Scientist: The target is a bacterial MazF family transcriptional regulator: MGTPAAGSVVLVPFPFSDLSQSKRRPAVVLAEAGRGDWILCQITSKAYADSRAVLLTDDDFECGSLRIESHARPAKLFTAHEGLFISEPGVLTAASLKRIRDTVVTVIQGKP

The starting binder is a nanobody: EVQLVESGGGLVQAGGSLRLSCVASGINIKDNLLAWYRQPPGNERDWVATIFETETRYADSVKGRFTVSRDNAKNTLYLQMNSLEPEDTATYYCWDYQHQIWGQGTLVTVSS

Backbone model:
């Protein structure tokens, strides 16, 4: 696995998750947090109504794939060290990364 | 309640070896992502190594010298440190990623 960058999609356990159900979940790397730490946004394949979810299909990947229609969850942010990333199934296009980042900013500002 | 207790630290000569232990309670280490961090005197904590399932990762500064492992029957995480150098002097912490819980730390001092 190469050096992570913003737009990388990685498999990582989510913090505070119940590992009895799933040990590896996808997340998109959004930004550096310093000292090898990164801010990430959870991705889910579950069909779930969330007006802030960002749809991800194969067209959103510059390389690689999640192989199933997925959604980034801009309200589900967490920090993890790059040494905790298990694998990298793909990298998003710059446009798709920007869309997710813009939605995260909207969420943080308290906008619908 | 999740608790992590490190032990095995001490004073060691440069070039020597030391094995640290981290005994966990309230979790099953088999199922969790566990890591070693270290805090050199006067500095922030630095990531050292990660173990999750069968996968291990190491910081570049310790690759080839340190080995992380676990004994699931004893619910204990280990860090084998070989070819120690003075720059390895630090308080070493065991960390449970999912619960965001640190141990108390064990001091390693490497003298020249």
């Amino acid at each position: 696995m190469g050096t992570p960058a913003a737009g990388s999609v990685v498999l990582v356990p989510f913090p505070f998750s119940d590992l009895s159900q799933s040990k590896r979940r996808p997340a998109v790397v959004l930004a550096e947090a310093g000292r090898g730490d990164w801010i990430l946004c959870q991705i889910t394949s579950k069909a779930y109504a969330d007006s802030r979810a960002v749809l991800l299909t194969d067209d959103d990947f510059e390389c690689g794939s999640l192989r199933i229609e997925s959604h980034a969850r801009p309200a589900k942010l967490f920090t993890a060290h790059e040494g905790l990333f298990i694998s990298e199934p793909g990298v998003l296009t710059a446009a798709s990364l920007k869309r997710i980042r813009d939605t995260v900013v909207t969420v943080i500002q308290g906008k619908p | 309640e999740v608790q992590l207790v490190e032990s095995g630290g001490g004073l060691v000569q440069a070039g020597g070896s030391l094995r640290l232990s981290c005994v966990a309670s309230g979790i099953n280490i088999k199922d969790n992502l566990l890591a070693w961090y270290r805090q050199p005197p006067g500095n922030e904590r630095d990531w050292v190594a990660t173990i999750f399932e069968t996968e291990t990762r190491y910081a570049d500064s310790v690759k080839g010298r340190f080995t992380v492992s676990r004994d699931n029957a004893k619910n204990t995480l280990y860090l084998q440190m070989n070819s120690l150098e003075p720059e390895d002097t630090a308080t070493y912490y065991c960390w449970d990623y999912q619960h965001q819980i640190w141990g108390q730390g064990t001091l390693v001092t490497v003298s020249s």

Where do they meet?

Colleague: Mainly at the target's loop from P13 to R24 and its stretch from H81 to I86, which includes a short helix. Target R35 also meets the nanobody's framework. Numbering runs sequentially along each chain, not by an antibody scheme. All structures and binding effects here are computed, not measured.

Scientist: What does R57->Y do? In the binder's CDR2, R57 hydrogen-bonds to the backbone of target F85 and I86.

Colleague: It ranks far worse than the start, with no reliable pose. A rigid ring probably cannot reach that backbone as a long, flexible hydrogen-bond donor can.

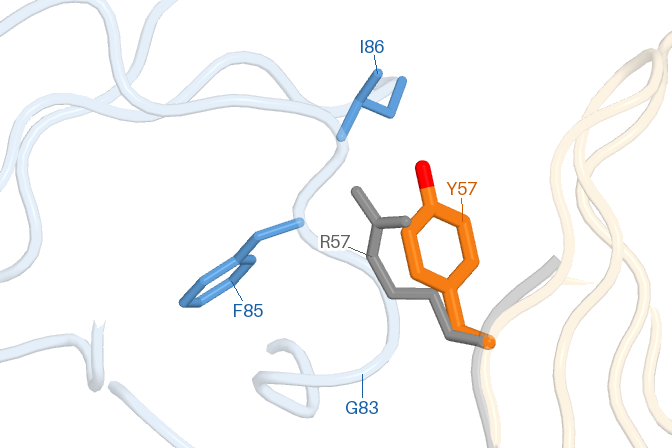
R57->Y overlaid on the earlier pose near G83, F85 and I86, with the old side chain gray, the new one orange and target residues blue. In every panel, a dashed line is a polar contact in that particular model; some don't hold up in repeat predictions, and the text doesn't count them.

Scientist: And E53->Q + Q100->P? E53 forms a salt bridge with target R24, while Q100, in CDR3, rests against target F16.

Colleague: The pair is predicted to bind far more weakly, and its placement is uncertain. Glutamine removes a charge and proline constrains the backbone, so either could be responsible.

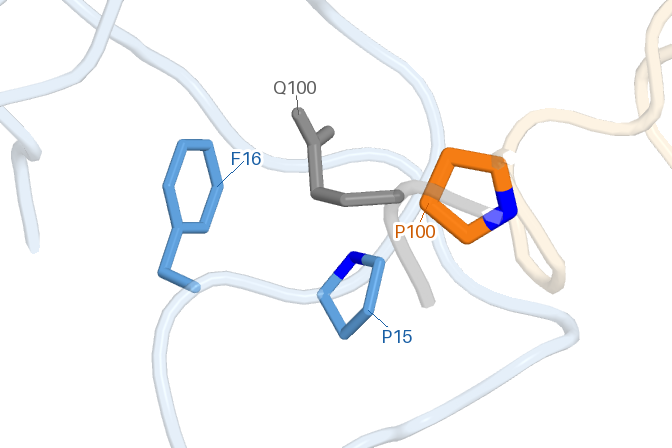
Q100->P beside target P15 and F16.

Scientist: What about L33->I + Y97->W? CDR1's L33 touches target P13 and L84. CDR3's Y97 lies against target V12 through P15 and L84, hydrogen-bonding to P13's backbone.

Colleague: This design ranks far worse and has no dependable pose. Both substitutions face the same hydrophobic patch, where different branching or a larger ring might fit poorly.

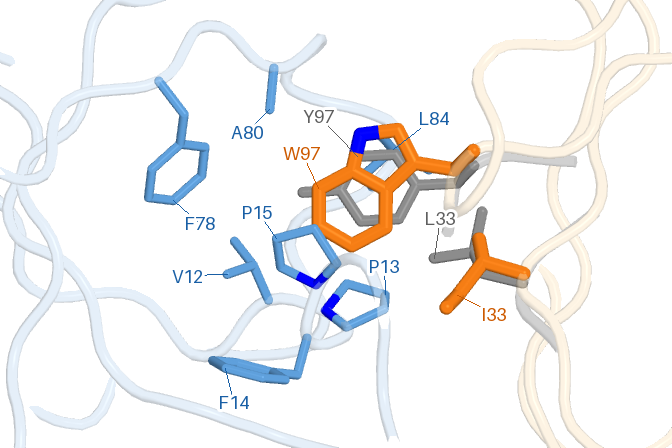
L33->I + Y97->W around target P13, F14, P15 and L84.

Scientist: Take N32->V + E55->V. N32 in CDR1 only grazes target L19, and E55 in CDR2 forms a salt bridge with target R24.

Colleague: Together they are predicted to improve binding, and this becomes the running best. V32 packs against target L19 and V55 against target I86. Nonpolar contact may outweigh the lost salt bridge, especially as binder E53 still pairs with R24, but the credit is shared.

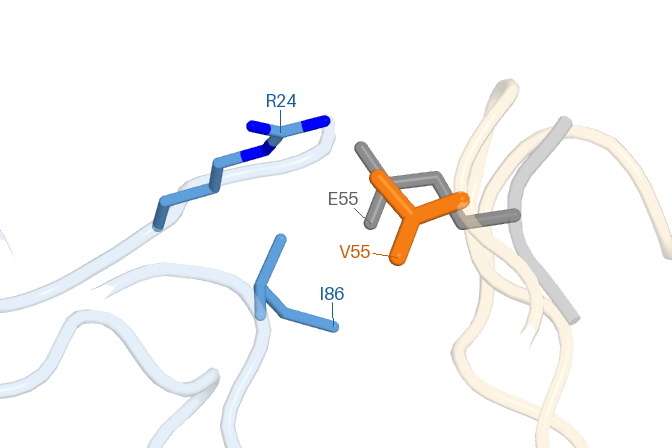
E55->V near target R24 and I86.

Scientist: On that background, how does L33->R + F52->L fare? L33 meets target P13 and L84; CDR2's F52 covers target P13, R24 and I86.

Colleague: It ranks far worse, without a trustworthy pose. Burying a charge in a hydrophobic patch is usually costly, and leucine offers less surface than phenylalanine. Both may contribute.

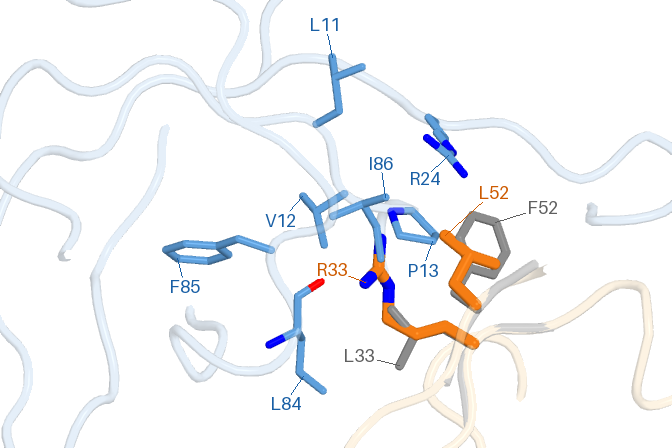
L33->R + F52->L overlaid on the earlier pose by target P13, R24, L84 and I86.

Scientist: What of T50->F alone? This CDR2 threonine hydrogen-bonds to target G83's backbone and touches target L84.

Colleague: It is predicted to bind more weakly. F50 contacts G83 and L84, but the hydrogen bond is gone. Binder F52 and V55 also lose target I86, and binder R45 loses its backbone hydrogen bond to target R35. The ring seems to nudge the wider interface out of place.

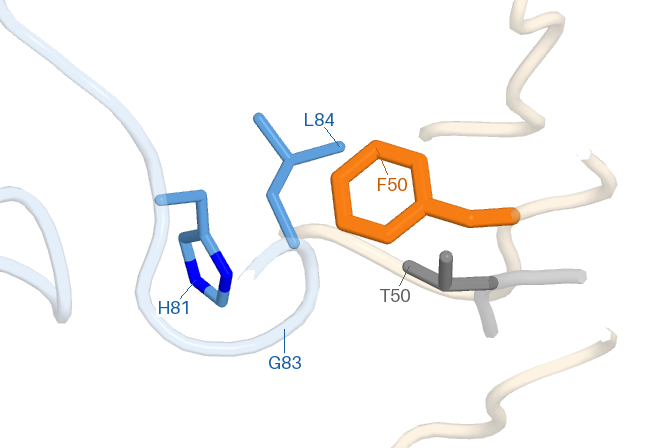
T50->F beside target H81, G83 and L84.

Scientist: And F52->V + V55->I? Both original residues touch target I86, with F52 also reaching target P13 and R24.

Colleague: That ranks worse. V52 keeps only I86, and I55 merely brushes R24 and I86. The slightly larger residue at 55 apparently cannot replace the ring's coverage.

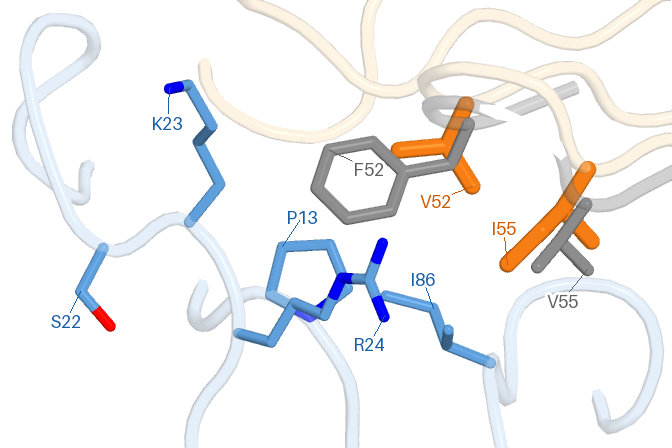
F52->V + V55->I among target P13, R24 and I86.

Scientist: Consider L33->G + A35->P. L33 sits against target P13 and L84, while binder A35 has only a faint contact with L84.

Colleague: They are predicted to impair binding severely, and no clear pose emerges. Glycine loosens a backbone and proline can disrupt a strand, so the nanobody's own shape may suffer.

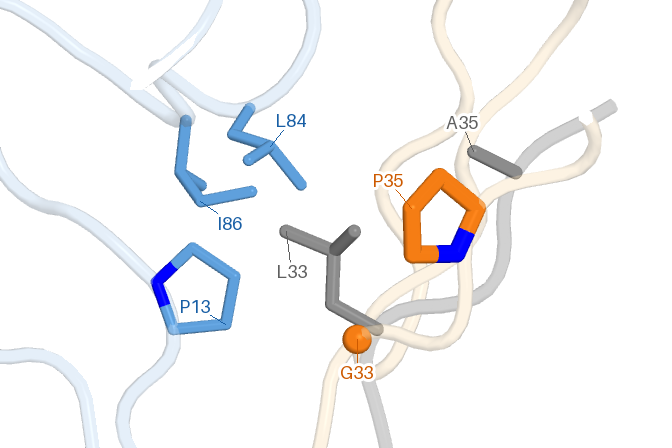
L33->G + A35->P near target P13, L84 and I86.

Scientist: What happens with Y97->N? The tyrosine spans target V12 through P15 and L84, besides hydrogen-bonding to P13's backbone.

Colleague: It is predicted to bind more tightly and becomes the running best. N97 keeps the hydrogen bond while giving up the ring's packing, and binder Q100 gains contact with target P15. A smaller side chain may let CDR3 settle better against the target loop.

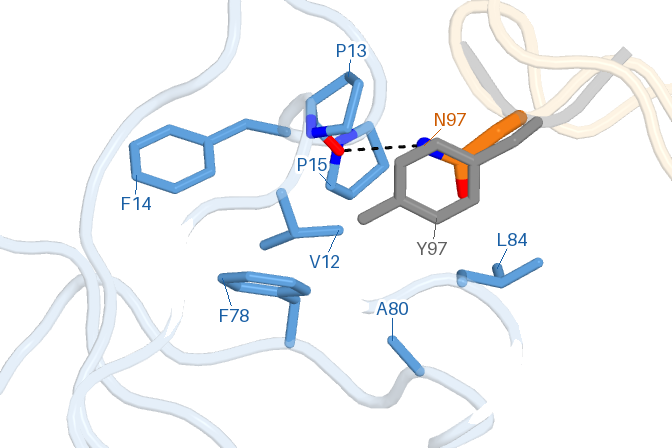
Y97->N beside target V12 through P15 and L84.

Scientist: With that carried forward, what about L33->T + E53->Y? L33 contacts target P13 and L84, and E53 pairs with target R24.

Colleague: It ranks far worse. T33 retains only P13, Y53 leans on target S22, and binder F52 loses P13. Losing the R24 salt bridge is a plausible cause, since binder V55 cannot supply another, though threonine may contribute.

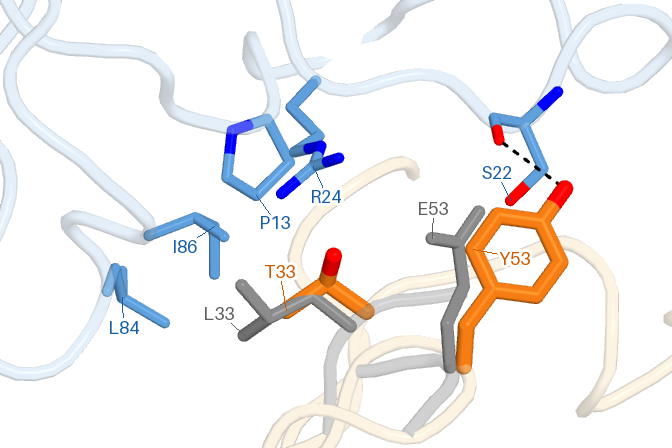
L33->T + E53->Y near target P13, S22, R24 and L84.

Scientist: And L33->F + Q98->G? L33 touches target P13 and L84. CDR3's Q98 pairs backbone to backbone with target F16, hydrogen-bonds to target D18 and S22, and rests on target L19.

Colleague: The design is predicted to bind much more weakly, with its pose unresolved. Glycine removes Q98's side-chain bonding and may loosen the loop, while phenylalanine could crowd position 33.

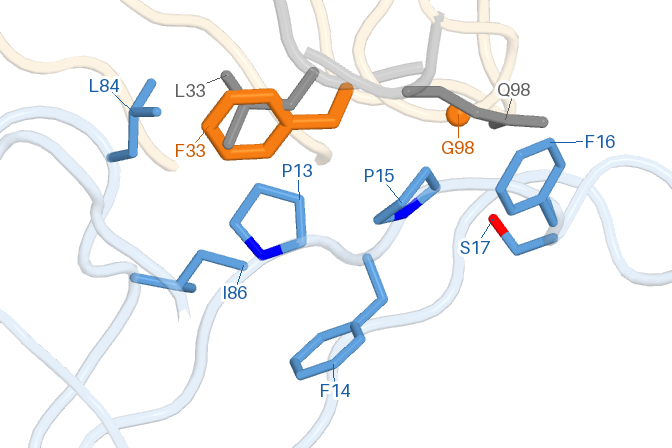
L33->F + Q98->G along target P13 through S17 and L84.

Scientist: How about L33->V + R57->G? L33 lies on target P13 and L84, and in the running best R57 hydrogen-bonds to target I86's backbone.

Colleague: It ranks far worse, and the binder cannot be placed with confidence. Glycine has no side chain to reach I86, which may matter, but valine's share is unknown.

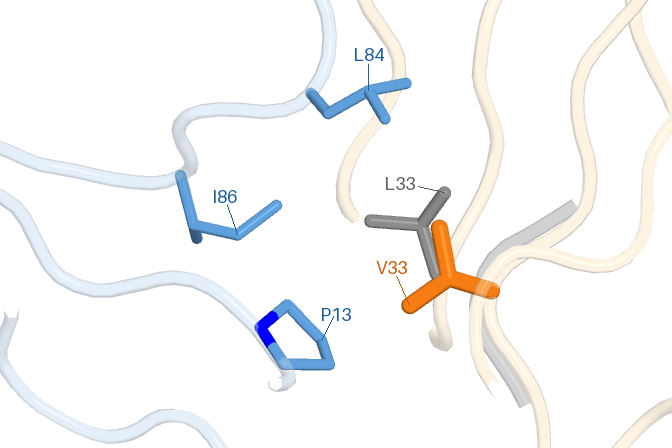
L33->V overlaid on the earlier pose by target P13, L84 and I86.

Scientist: What does F52->P + E53->D do? F52 contacts target P13, S22, R24 and I86, and E53 has its salt bridge to R24.

Colleague: It is predicted to impair binding greatly, leaving no credible pose. Proline removes the aromatic surface and may bend CDR2. Aspartate keeps the charge but has less reach.

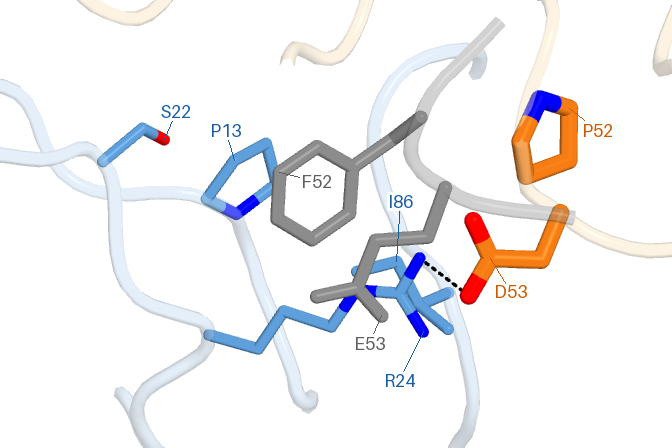
F52->P + E53->D around target P13, S22, R24 and I86.

Scientist: Take D31->L + R57->L. CDR1's D31 touches target Q21 and pairs its backbone with target S22's; R57 bonds to target I86's backbone.

Colleague: This ranks far worse, with no settled pose. Leucine's side chain cannot replace R57's hydrogen bond. D31's bond uses its backbone and could in principle survive, so that substitution's effect is less clear.

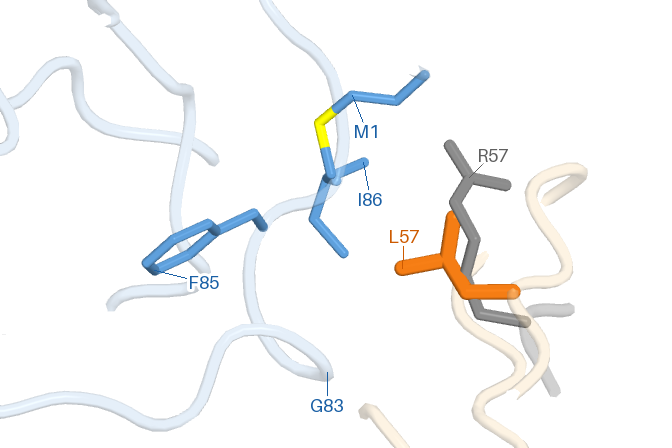
R57->L near target G83, F85 and I86.

Scientist: What if the pair is R57->L + N97->R? The originals hydrogen-bond to the target backbone at I86 and P13, respectively.

Colleague: Binding is predicted to be far weaker, again without a reliable pose. Position 57 loses its donor, while 97 brings bulk and charge to a largely nonpolar patch. Either might explain it.

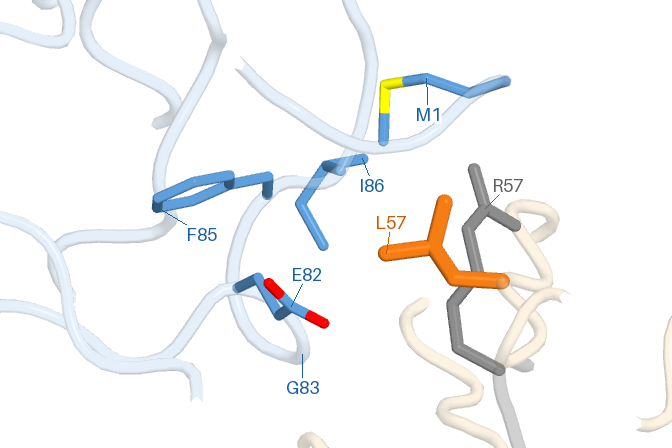
R57->L beside target E82, G83, F85 and I86.

Scientist: And V32->N + N97->Y, which restores the starting residues there? V32 now just skims target S22, and N97 bonds to target P13's backbone.

Colleague: It ranks far worse than the running best. N32 makes no lasting target contact. Y97 keeps the hydrogen bond and packs against target P13 through P15 and L84, but binder Q98 loses target L19 and binder Q100 loses P15. The ring may gain contacts at its neighbours' expense, although position 32 could also matter.

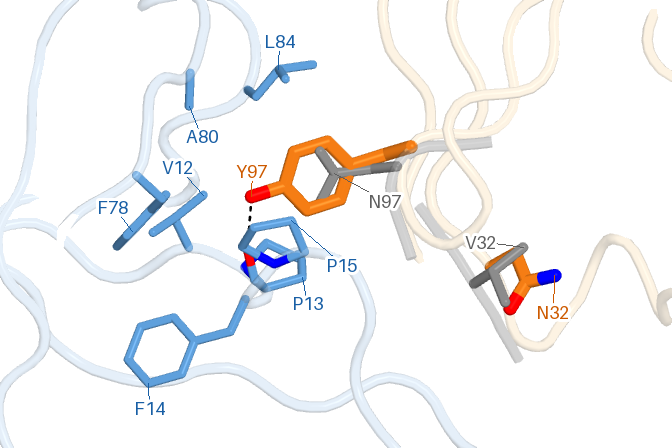
V32->N + N97->Y, with target P13, F14, P15 and L84 drawn.

Scientist: What about L33->A + R57->K? L33 contacts target P13 and L84, and R57 bonds to target I86's backbone.

Colleague: The pair is predicted to bind more tightly and becomes the running best. A33 touches only P13. K57 hydrogen-bonds to the backbone of target E82 and F85 and rests against target G83. Binder F52 gains target K23, and binder N97 gains L84 as binder T50 loses it. Alanine may make room for repacking while lysine preserves a flexible donor, but neither is tested alone.

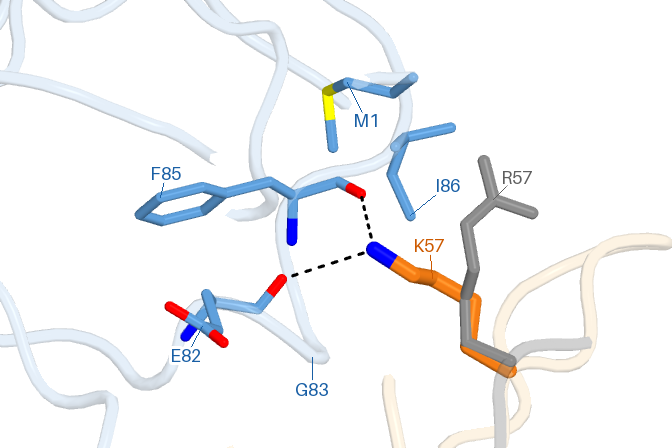
R57->K among target E82, G83, F85 and I86.

Scientist: Which design is best overall?

Colleague: That one, carrying N32->V + L33->A + E55->V + R57->K + Y97->N. It ranks far better than the start, and its interface is predicted with confidence.

Its sequence is: EVQLVESGGGLVQAGGSLRLSCVASGINIKDVALAWYRQPPGNERDWVATIFETVTKYADSVKGRFTVSRDNAKNTLYLQMNSLEPEDTATYYCWDNQHQIWGQGTLVTVSS

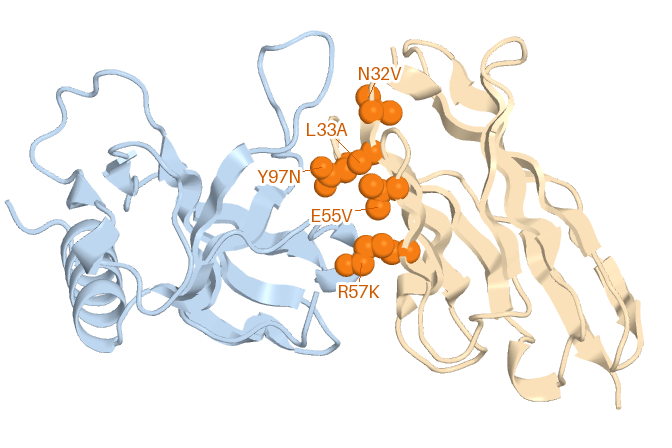
The final complex, with the target pale blue, the binder pale orange and side chains that differ from the start as orange spheres.

Scientist: So what does this target want from a binder?

Colleague: The predictions favor polar side chains that reach its backbone: threonine at binder position 50 for target G83, a long, positively charged donor at 57 around target E82 to I86, and a compact asparagine at 97 for target P13. Single substitutions support these preferences, and each puts an aromatic ring at a disadvantage.

Paired substitutions give softer evidence for phenylalanine at 52 over target P13, R24 and I86, glutamate at 53 for R24, glutamine at 98 along the target's F16 to S22 loop, and valines at 32 and 55. Alanine suits 33 alongside K57, though that position never changes alone.

The modelled interface also rests on binder D31 against target S22, Q100 against target P15 and F16, W47 and W95 around the target helix, and E44 and D46 pairing with target R35. The predictions favor preserving these, and avoiding added bulk near target P13 and L84, loss of the acid facing R24, and proline or glycine in the binding loops.